The surface we are looking at is a largely helical patch on 5-carboxymethyl-2-hydroxymuconate isomerase, where charged and polar side chains sit among small and hydrophobic ones. The binder that covers it is a nanobody.

The target sequence: MPHLSLEYSANLRGKVDFTELCLKLRDAVLGTGLFEIGAIRVRAFEASAWAVADALPENGFVDMSFRIGKGRSQEEKKRAGEAIFSTATNAMSRLLETQNFALSLEIREIESTLSWKKNAMHDRLRKQ

The starting nanobody: EVQLVESGGGLVQAGGSLRLSCVASGITISDDVLAWYRQPPGNERDWVATIGPTFIFYADSVKGRFTVSRDNAKNTLYLQMNSLEPEDTATYYCWDFTNYIWGQGTLVTVSS

This is the structural model for those sequences.
């Protein structure tokens, strides 16, 4: 960890470049100074079926879940949340100007004793 | 070819100020997440400050004394360093998280 997951409604295809958004979000997470580059994963999942609010077909969403290890202060976690959320709001500003879009982010912490990891990228990237 | 080139380092007395520059060539940095790092003599590189499109962050050790900024017209990242202390002595590097590129560094020496 850190792992950032985006779930989005399929009606956002062509309205958001989710590959580019994942890259920008990776950069934002790194820019906090809180996380090592080799540990970062950002991914987007498309919902093929959804119902949002009053179920108008034009209603869409992006829900973000950020999972991290314990040990960071509340202020550090808020800094990470602000970097992620401001990056997302900037990238999706046109959708946020509509009356048909919801954007959310939450941060969840995992106990280190309940986390198992093997990550070969750490050895490669630490040599840089 | 893509390069980041730092300048503006030098010798300064404690309490003094310096402005570092990092000029990018071969890329446009206007939307990038950029950072300053420093490496004190005999030590590891430490994070100093980050500027992104929508956020700016500082390490606690420099908050209130250092200001990161960018000038998109000059394709340049800046670090304004005020109230310098001997502990700020280091080689300062710019870093581009978006393109994964380091500069070559500029030395800052703060004398007492």
């Amino acid at each position: 960890m850190p792992h950032l997951s985006l779930e989005y409604s399929a009606n956002l295809r062509g309205k958001v470049d989710f590959t580019e958004l994942c890259l920008k979000l990776r950069d934002a997470v790194l820019g906090t100074g809180l996380f090592e580059i080799g540990a970062i994963r950002v991914r987007a999942f498309e919902a093929s079926a959804w119902a949002v609010a009053d179920a108008l077909p034009e209603n869409g969403f992006v829900d973000m879940s950020f999972r991290i290890g314990k040990g960071r202060s509340q202020e550090e976690k808020k800094r990470a949340g602000e970097a992620i959320f401001s990056t997302a709001t900037n990238a999706m500003s046109r959708l946020l100007e509509t009356q048909n879009f919801a954007l959310s982010l939450e941060i969840r912490e995992i106990e280190s004793t309940l986390s198992w990891k093997k990550n070969a990228m750490h050895d490669r990237l630490r040599k840089q | 070819e893509v390069q980041l080139v730092e300048s503006g380092g030098g010798l300064v007395q404690a309490g003094g100020s310096l402005r570092l520059s990092c000029v990018a060539s071969g890329i446009t940095i206007s939307d990038d997440v950029l950072a300053w790092y420093r490496q004190p003599p005999g030590n590891e590189r430490d994070w100093v400050a980050t500027i992104g499109p929508t956020f700016i962050f500082y390490a606690d050790s420099v908050k209130g004394r250092f200001t990161v900024s960018r000038d998109n017209a000059k394709n340049t990242l800046y670090l304004q360093m005020n109230s310098l202390e001997p502990e700020d002595t280091a080689t300062y590097y710019c870093w581009d998280f978006t393109n994964y590129i380091w500069g070559q560094g500029t030395l800052v020496t703060v004398s007492s």

Residues are numbered sequentially along each chain, without an antibody numbering scheme. Every structure and every effect on binding here comes from calculation, and none is measured.

At the start, the nanobody's CDR2 lies across the target's Ala28, Gly31 and Thr32 and the stretch from Arg79 to Asn90. Val33 of CDR1 rests against the target's Asp27, framework Trp47 covers Thr32 and Gly33, and CDR3 reaches Asp27, Leu30, Gly31, Ile37 and the target's C-terminal end. Each variant changes nanobody residues and is compared with the current lead, initially this design.

## Variant 1: T54V

T54V is predicted to be harmless, though no help. Thr54 in CDR2 hydrogen-bonds to the target's Ser86 and lies against Ser86 and Asn90. Valine, similar in shape, keeps that packing without the hydroxyl, so the bond appears dispensable. The starting design remains the current lead.

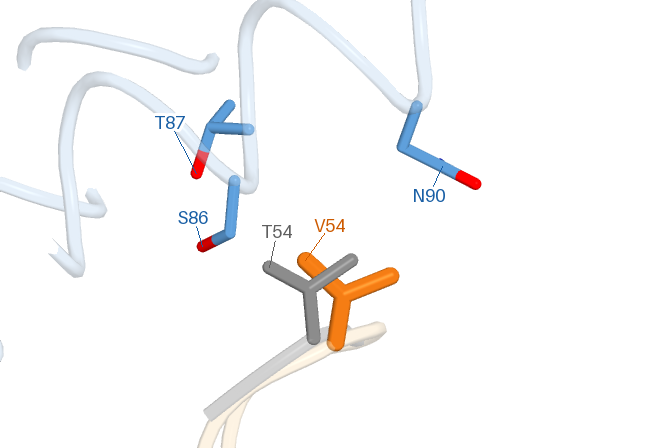
T54V beside the target's Ser86, Thr87 and Asn90, with the old side chain gray, the new one orange and target residues blue. Here and below, any dashes link polar atoms that lie close in one sampled model; the text follows the consensus of the predictions, so the two can differ.

## Variant 2: V33D/Y100H

V33D/Y100H is strongly disfavored by the calculation, which cannot place the nanobody reliably. Val33 normally touches the target's Asp27, so an aspartate could bring two negative charges together. Histidine may also forfeit Tyr100's contacts with the target's Ile37, Leu125 and Gln128. We cannot separate the two effects.

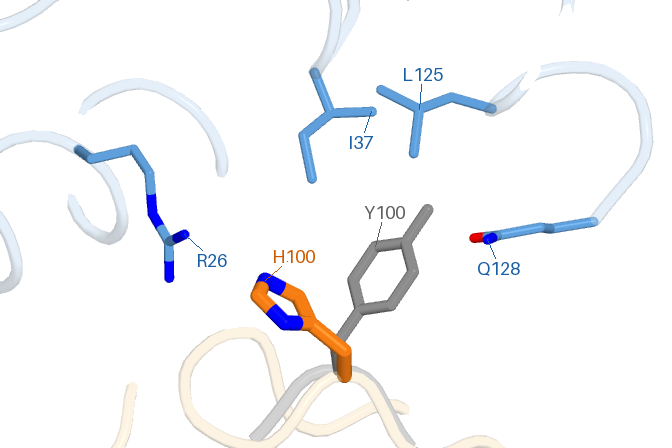
Y100H laid onto the earlier pose, with the target's Arg26, Ile37, Leu125 and Gln128.

## Variant 3: F97G

F97G comes out ahead in the prediction and becomes the current lead. Phe97 in CDR3 rests on the target's Leu30 and Gly31, whereas glycine only grazes the surface. The neighbors gain, however: the nanobody's Trp95 now meets Leu30, and its Thr98 settles against Asp27 and makes a backbone hydrogen bond to Arg26. Although the nanobody's Phe57 loses touch with Thr32, removing the ring seems to let CDR3 fit better.

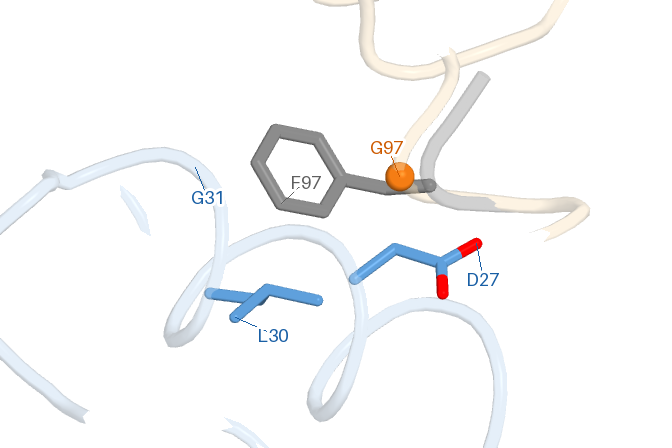
F97G with the target's Asp27, Leu30 and Gly31.

## Variant 4: F55T/F57Y

F55T/F57Y is predicted to weaken binding sharply, and no dependable pose emerges. In the current lead, Phe55 covers the target's Ala28 and Ala83, while Phe57 lies along Arg79, Glu82 and Ala83. Threonine removes much of one hydrophobic surface and tyrosine adds a hydroxyl to the other, and either could be responsible.

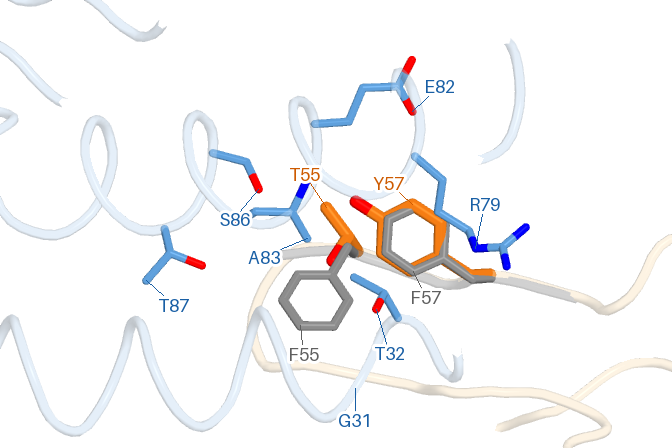
F55T/F57Y laid onto the earlier pose, with target residues including Thr32, Arg79, Glu82 and Ala83.

## Variant 5: T54V/T98R

T54V/T98R is favored by the calculation, and both changes go forward. Val54 again keeps its packing and gives up the bond to the target's Ser86. In CDR3, Thr98's hydrogen bond to the target's Asp27 gives way to salt bridges from Arg98 to both Glu20 and Asp27. The backbone bond to the target's Arg26 survives, though the two positive charges are close. Since T54V alone was neutral earlier, the arginine is the likelier source of the gain.

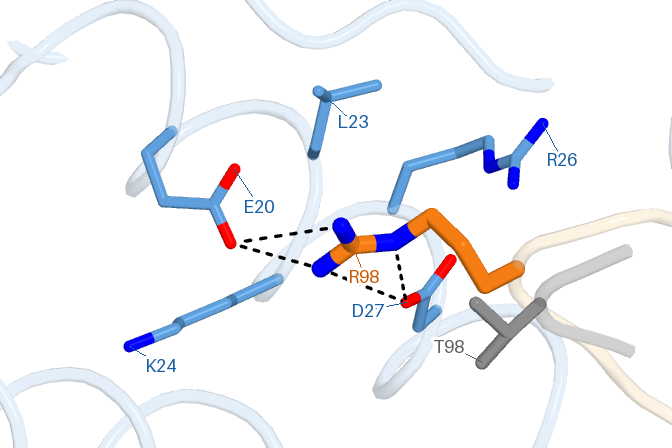
T98R with the target's Glu20, Leu23, Lys24, Arg26 and Asp27.

## Variant 6: T50Y/F55R

T50Y/F55R falls far behind in the prediction, with the nanobody's position left uncertain. Thr50 in CDR2 sits against the target's Gly31 and hydrogen-bonds to its backbone, an approach that may be too close for tyrosine. Arginine, meanwhile, would put a charge where Phe55 covers the two target alanines. The blame could lie with either or both.

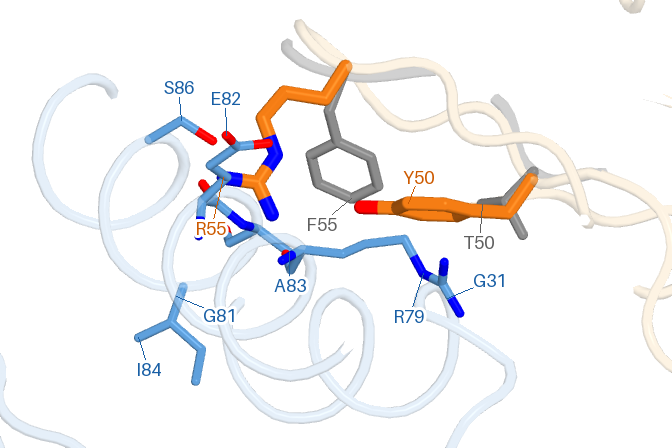
T50Y/F55R laid onto the earlier pose, with target residues including Gly31, Arg79 and Ala83.

## Variant 7: F55L

F55L is predicted to be very harmful. Even this conservative change leaves the model without a trustworthy complex. Leucine is hydrophobic too, so Phe55 probably offers something more: a broad, flat ring suited to spanning the target's Ala28 and Ala83.

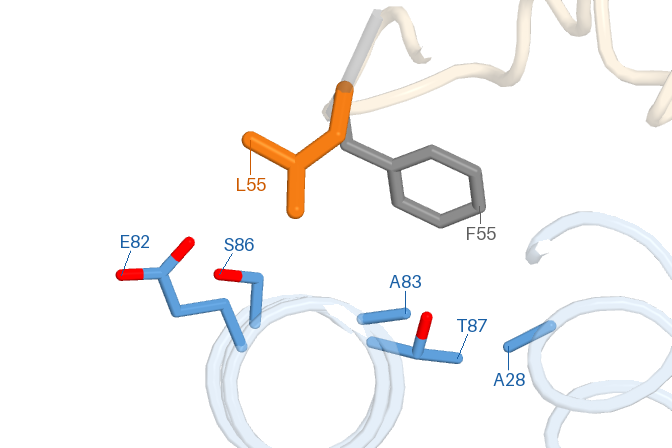
F55L with target residues including Ala28, Ala83 and Ser86.

## Variant 8: V33K

V33K is far inferior by the score. Val33 touches the target's Asp27, so we might expect lysine to form a salt bridge, yet no reliable pose appears. Perhaps the site cannot accommodate a long, charged side chain, whatever partner lies nearby.

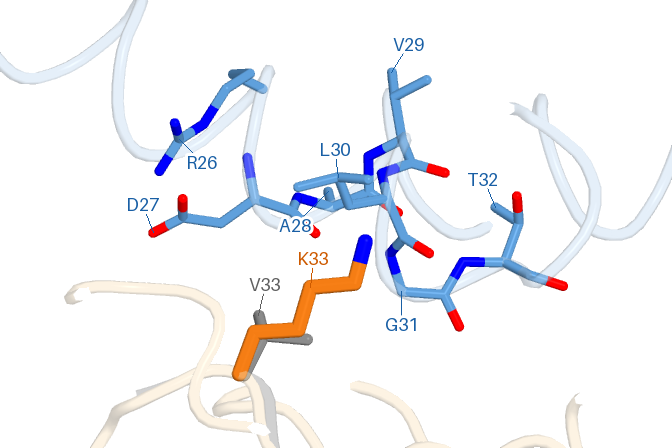
V33K laid onto the earlier pose, with the target's Arg26 through Thr32.

## Variant 9: G97D

The calculation strongly disfavors G97D. In the current lead, Gly97 makes a backbone hydrogen bond to the target's Arg26. Aspartate instead presses against Asp27 and Leu30 and bonds to the backbone of Gly31, while the nanobody's Arg98 also loses its backbone bond to Arg26. The new contacts probably cannot repay a disturbed loop and a negative charge beside the target's Asp27.

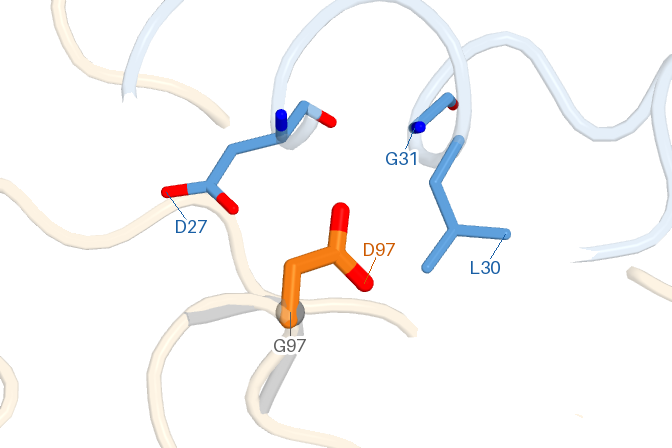
G97D with the target's Asp27, Leu30 and Gly31.

## Variant 10: F55Y/R98T

F55Y/R98T comes out a long way behind in the prediction. Tyr55 keeps the contact with the target's Ala28 but loses Ala83. Thr98 retains only a hydrogen bond to the target's Asp27, giving up the salt bridges and the backbone bond to Arg26. Both loops lose contacts, so both changes may contribute.

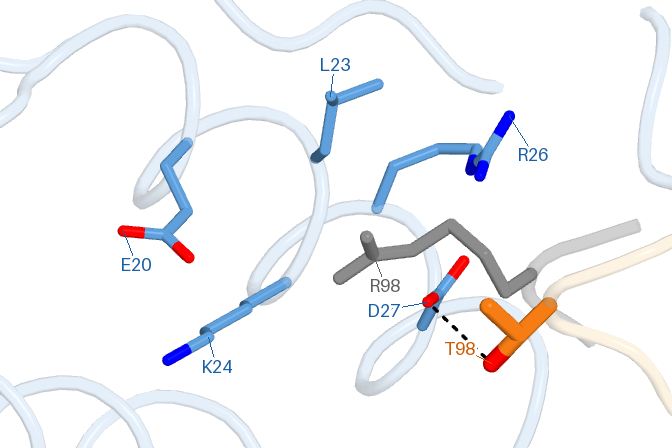
R98T with the target's Glu20, Leu23, Lys24, Arg26 and Asp27.

## Variant 11: V33K/Y58E

For V33K/Y58E, binding is predicted to weaken greatly, and the pose is again unresolved. Tyr58 in CDR2 only brushes the target's Arg79, which a glutamate might attract. But lysine in place of Val33, beside the target's Asp27, already caused a large drop alone, so we learn little about Glu58.

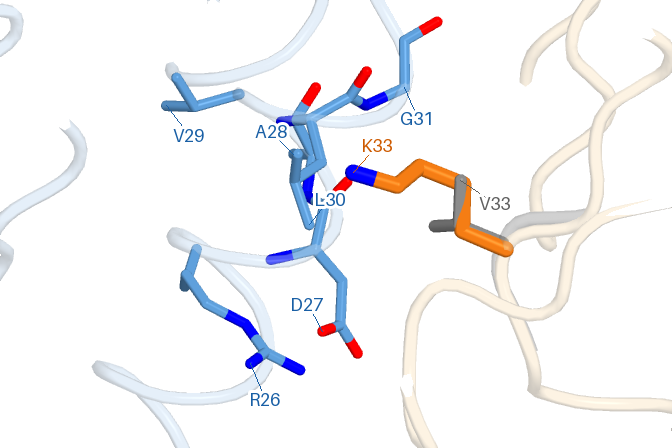
V33K laid onto the earlier pose, with the target's Arg26 through Gly31.

## Variant 12: T50S/Y100R

T50S/Y100R is superior by the score and takes over as the current lead. Ser50 keeps threonine's contact and backbone hydrogen bond with the target's Gly31. Tyr100 had been resting on the target's Ile37, while Arg100 merely skims Arg26. The nanobody's Arg98 loses both its backbone bond to Arg26 and the close approach of their like charges, and framework Lys63 comes near the target's positive Arg79. These mixed shifts do not clearly explain the gain.

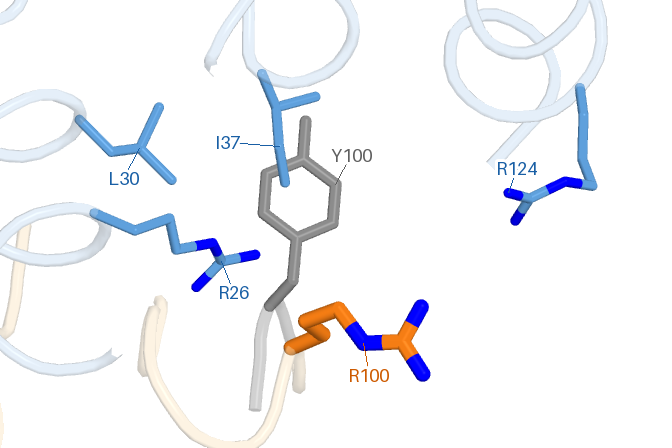
Y100R with the target's Arg26, Leu30, Ile37 and Arg124.

## Variant 13: V33E/F55H

V33E/F55H is predicted to do great harm, and yields no convincing complex. Glutamate would replace Val33 with an acid next to the target's Asp27. Histidine would offer the target's Ala28 and Ala83 a smaller, more polar ring than Phe55. Either is a plausible cause.

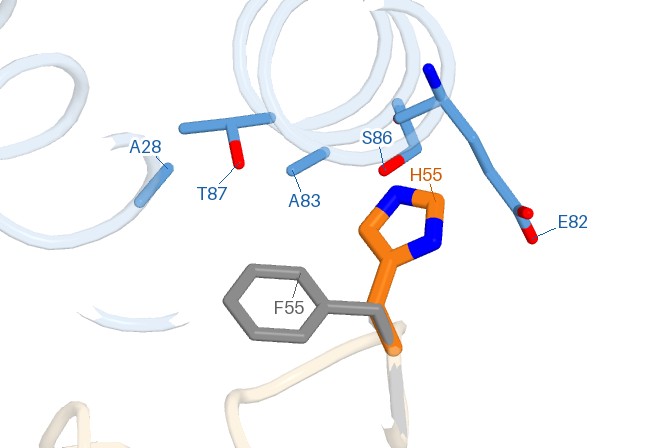
F55H laid onto the earlier pose, with target residues including Ala28, Ala83 and Ser86.

## Variant 14: F57L/R98Y

F57L/R98Y is heavily disfavored by the calculation. Leu57 keeps the target's Arg79 but trades Ala83 for Thr32. Tyr98 makes only glancing contact with the target's Arg26 and Asp27, where Arg98 had paired with Glu20 and Asp27 and lain against Leu23. A new contact from the nanobody's Arg100 to Ile37 does not compensate. The lost salt bridges probably matter, though Leu57 may add to the cost.

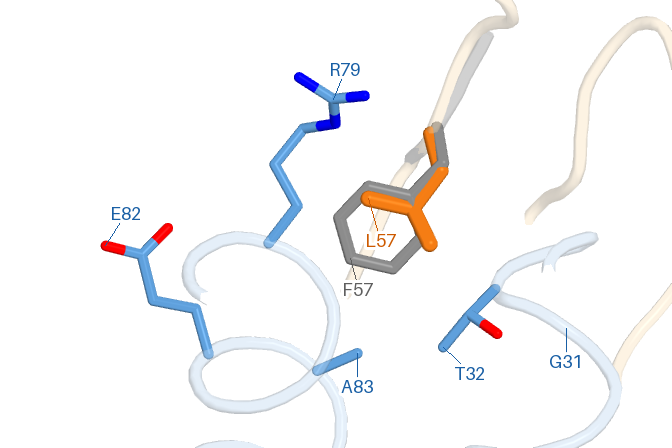
F57L with the target's Gly31, Thr32, Arg79, Glu82 and Ala83.

## Variant 15: R98T

R98T on its own comes out behind in the prediction. Threonine still touches and hydrogen-bonds to the target's Asp27, but the salt bridges and the Leu23 contact disappear. The nanobody's Phe55 gains a contact with Gly31, and its Arg100 one with Ile37, without making up the loss. This isolates the value of Arg98, probably its reach and positive charge.

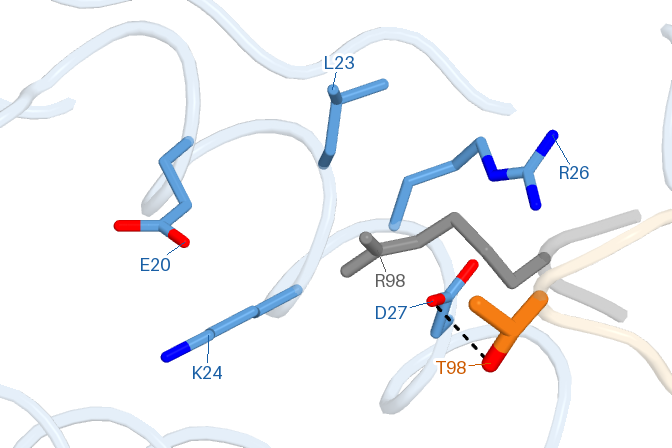
R98T with the target's Glu20, Leu23, Lys24, Arg26 and Asp27.

## Variant 16: S50T

S50T is inferior by the score. Both residues touch the target's Gly31 and hydrogen-bond to its backbone, so the contacts give no explanation, though the extra methyl may crowd a close fit. Serine is favored in this setting, which suggests it contributed to the gain from T50S/Y100R.

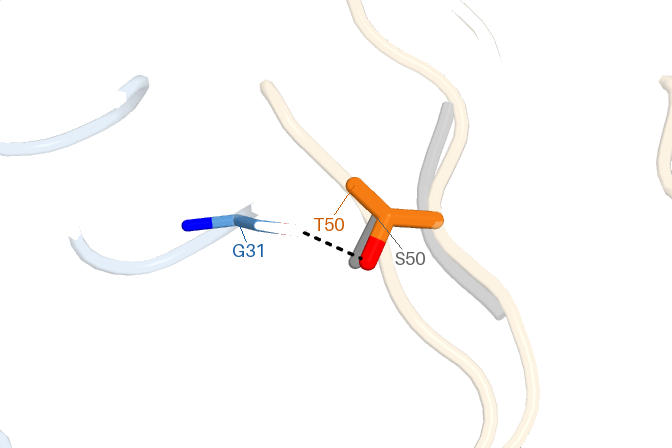
S50T beside the target's Gly31.

## Variant 17: Y58L

Y58L leaves the prediction essentially unchanged. Tyrosine and leucine alike only graze the target's Arg79, as we would expect at the rim of an interface. The current lead keeps Tyr58.

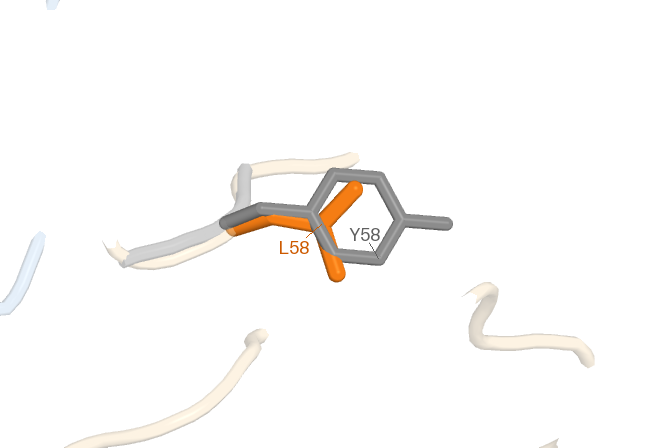
Y58L, with no target residue close enough to be drawn.

## Variant 18: S50Q

S50Q is predicted to weaken binding severely, and the model finds no pose it can trust. Glutamine can form hydrogen bonds, but it is probably too long for the space where Ser50 meets the backbone of the target's Gly31.

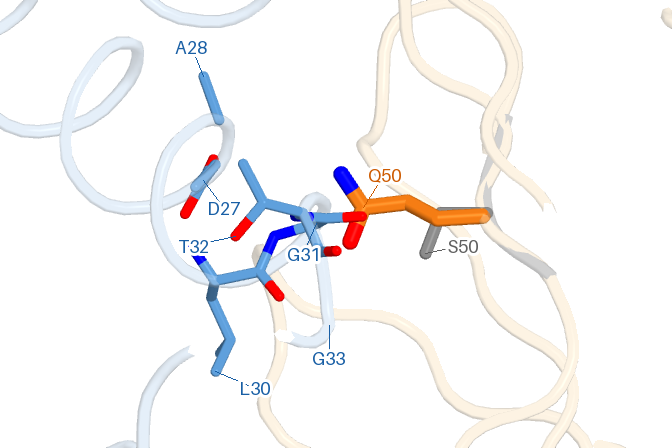
S50Q laid onto the earlier pose, with target residues including Leu30, Gly31 and Thr32.

## What this target wants

The best design overall is variant 12, which carries T50S/T54V/F97G/T98R/Y100R. It comes out far ahead of the start in the prediction, and its interface is modelled with confidence.

Its sequence: EVQLVESGGGLVQAGGSLRLSCVASGITISDDVLAWYRQPPGNERDWVASIGPVFIFYADSVKGRFTVSRDNAKNTLYLQMNSLEPEDTATYYCWDGRNRIWGQGTLVTVSS

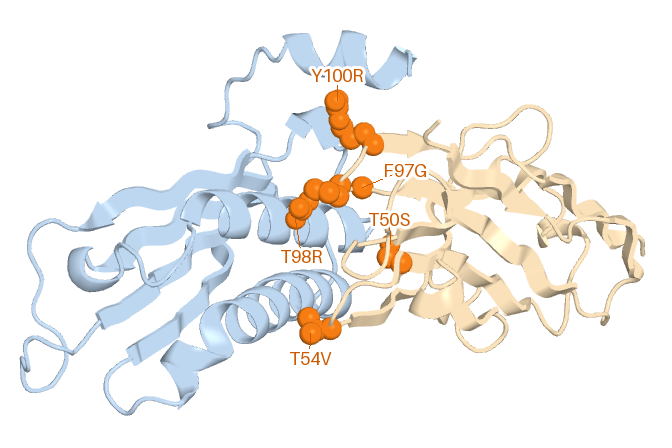
The final complex, with the target pale blue, the nanobody pale orange and the side chains that differ from the start as orange spheres.

In CDR3, the predictions favor a long, positive arginine at 98 to pair with the target's Glu20 and Asp27. They favor glycine at 97, which appears to let the loop approach the target's Arg26 and lets the nanobody's Trp95 reach Leu30 and Ile37. In CDR2, they favor a small serine at 50 against the target's Gly31, and phenylalanine at 55 over Ala28 and Ala83. Phe57, on the target's Arg79 and Ala83, is sensible to keep, although it was never changed alone. The nanobody's Val33 supplies a compact, uncharged contact with Asp27, and its Trp47 covers Thr32, Gly33 and Arg79 but is untested.

Nanobody position 54 accepts threonine or valine, position 58 accepts tyrosine or leucine, and the separate value of Arg100 is unknown. The predictions argue against charge at 33, larger side chains at 50, replacing the phenylalanine at 55, and bulk or an acid at 97.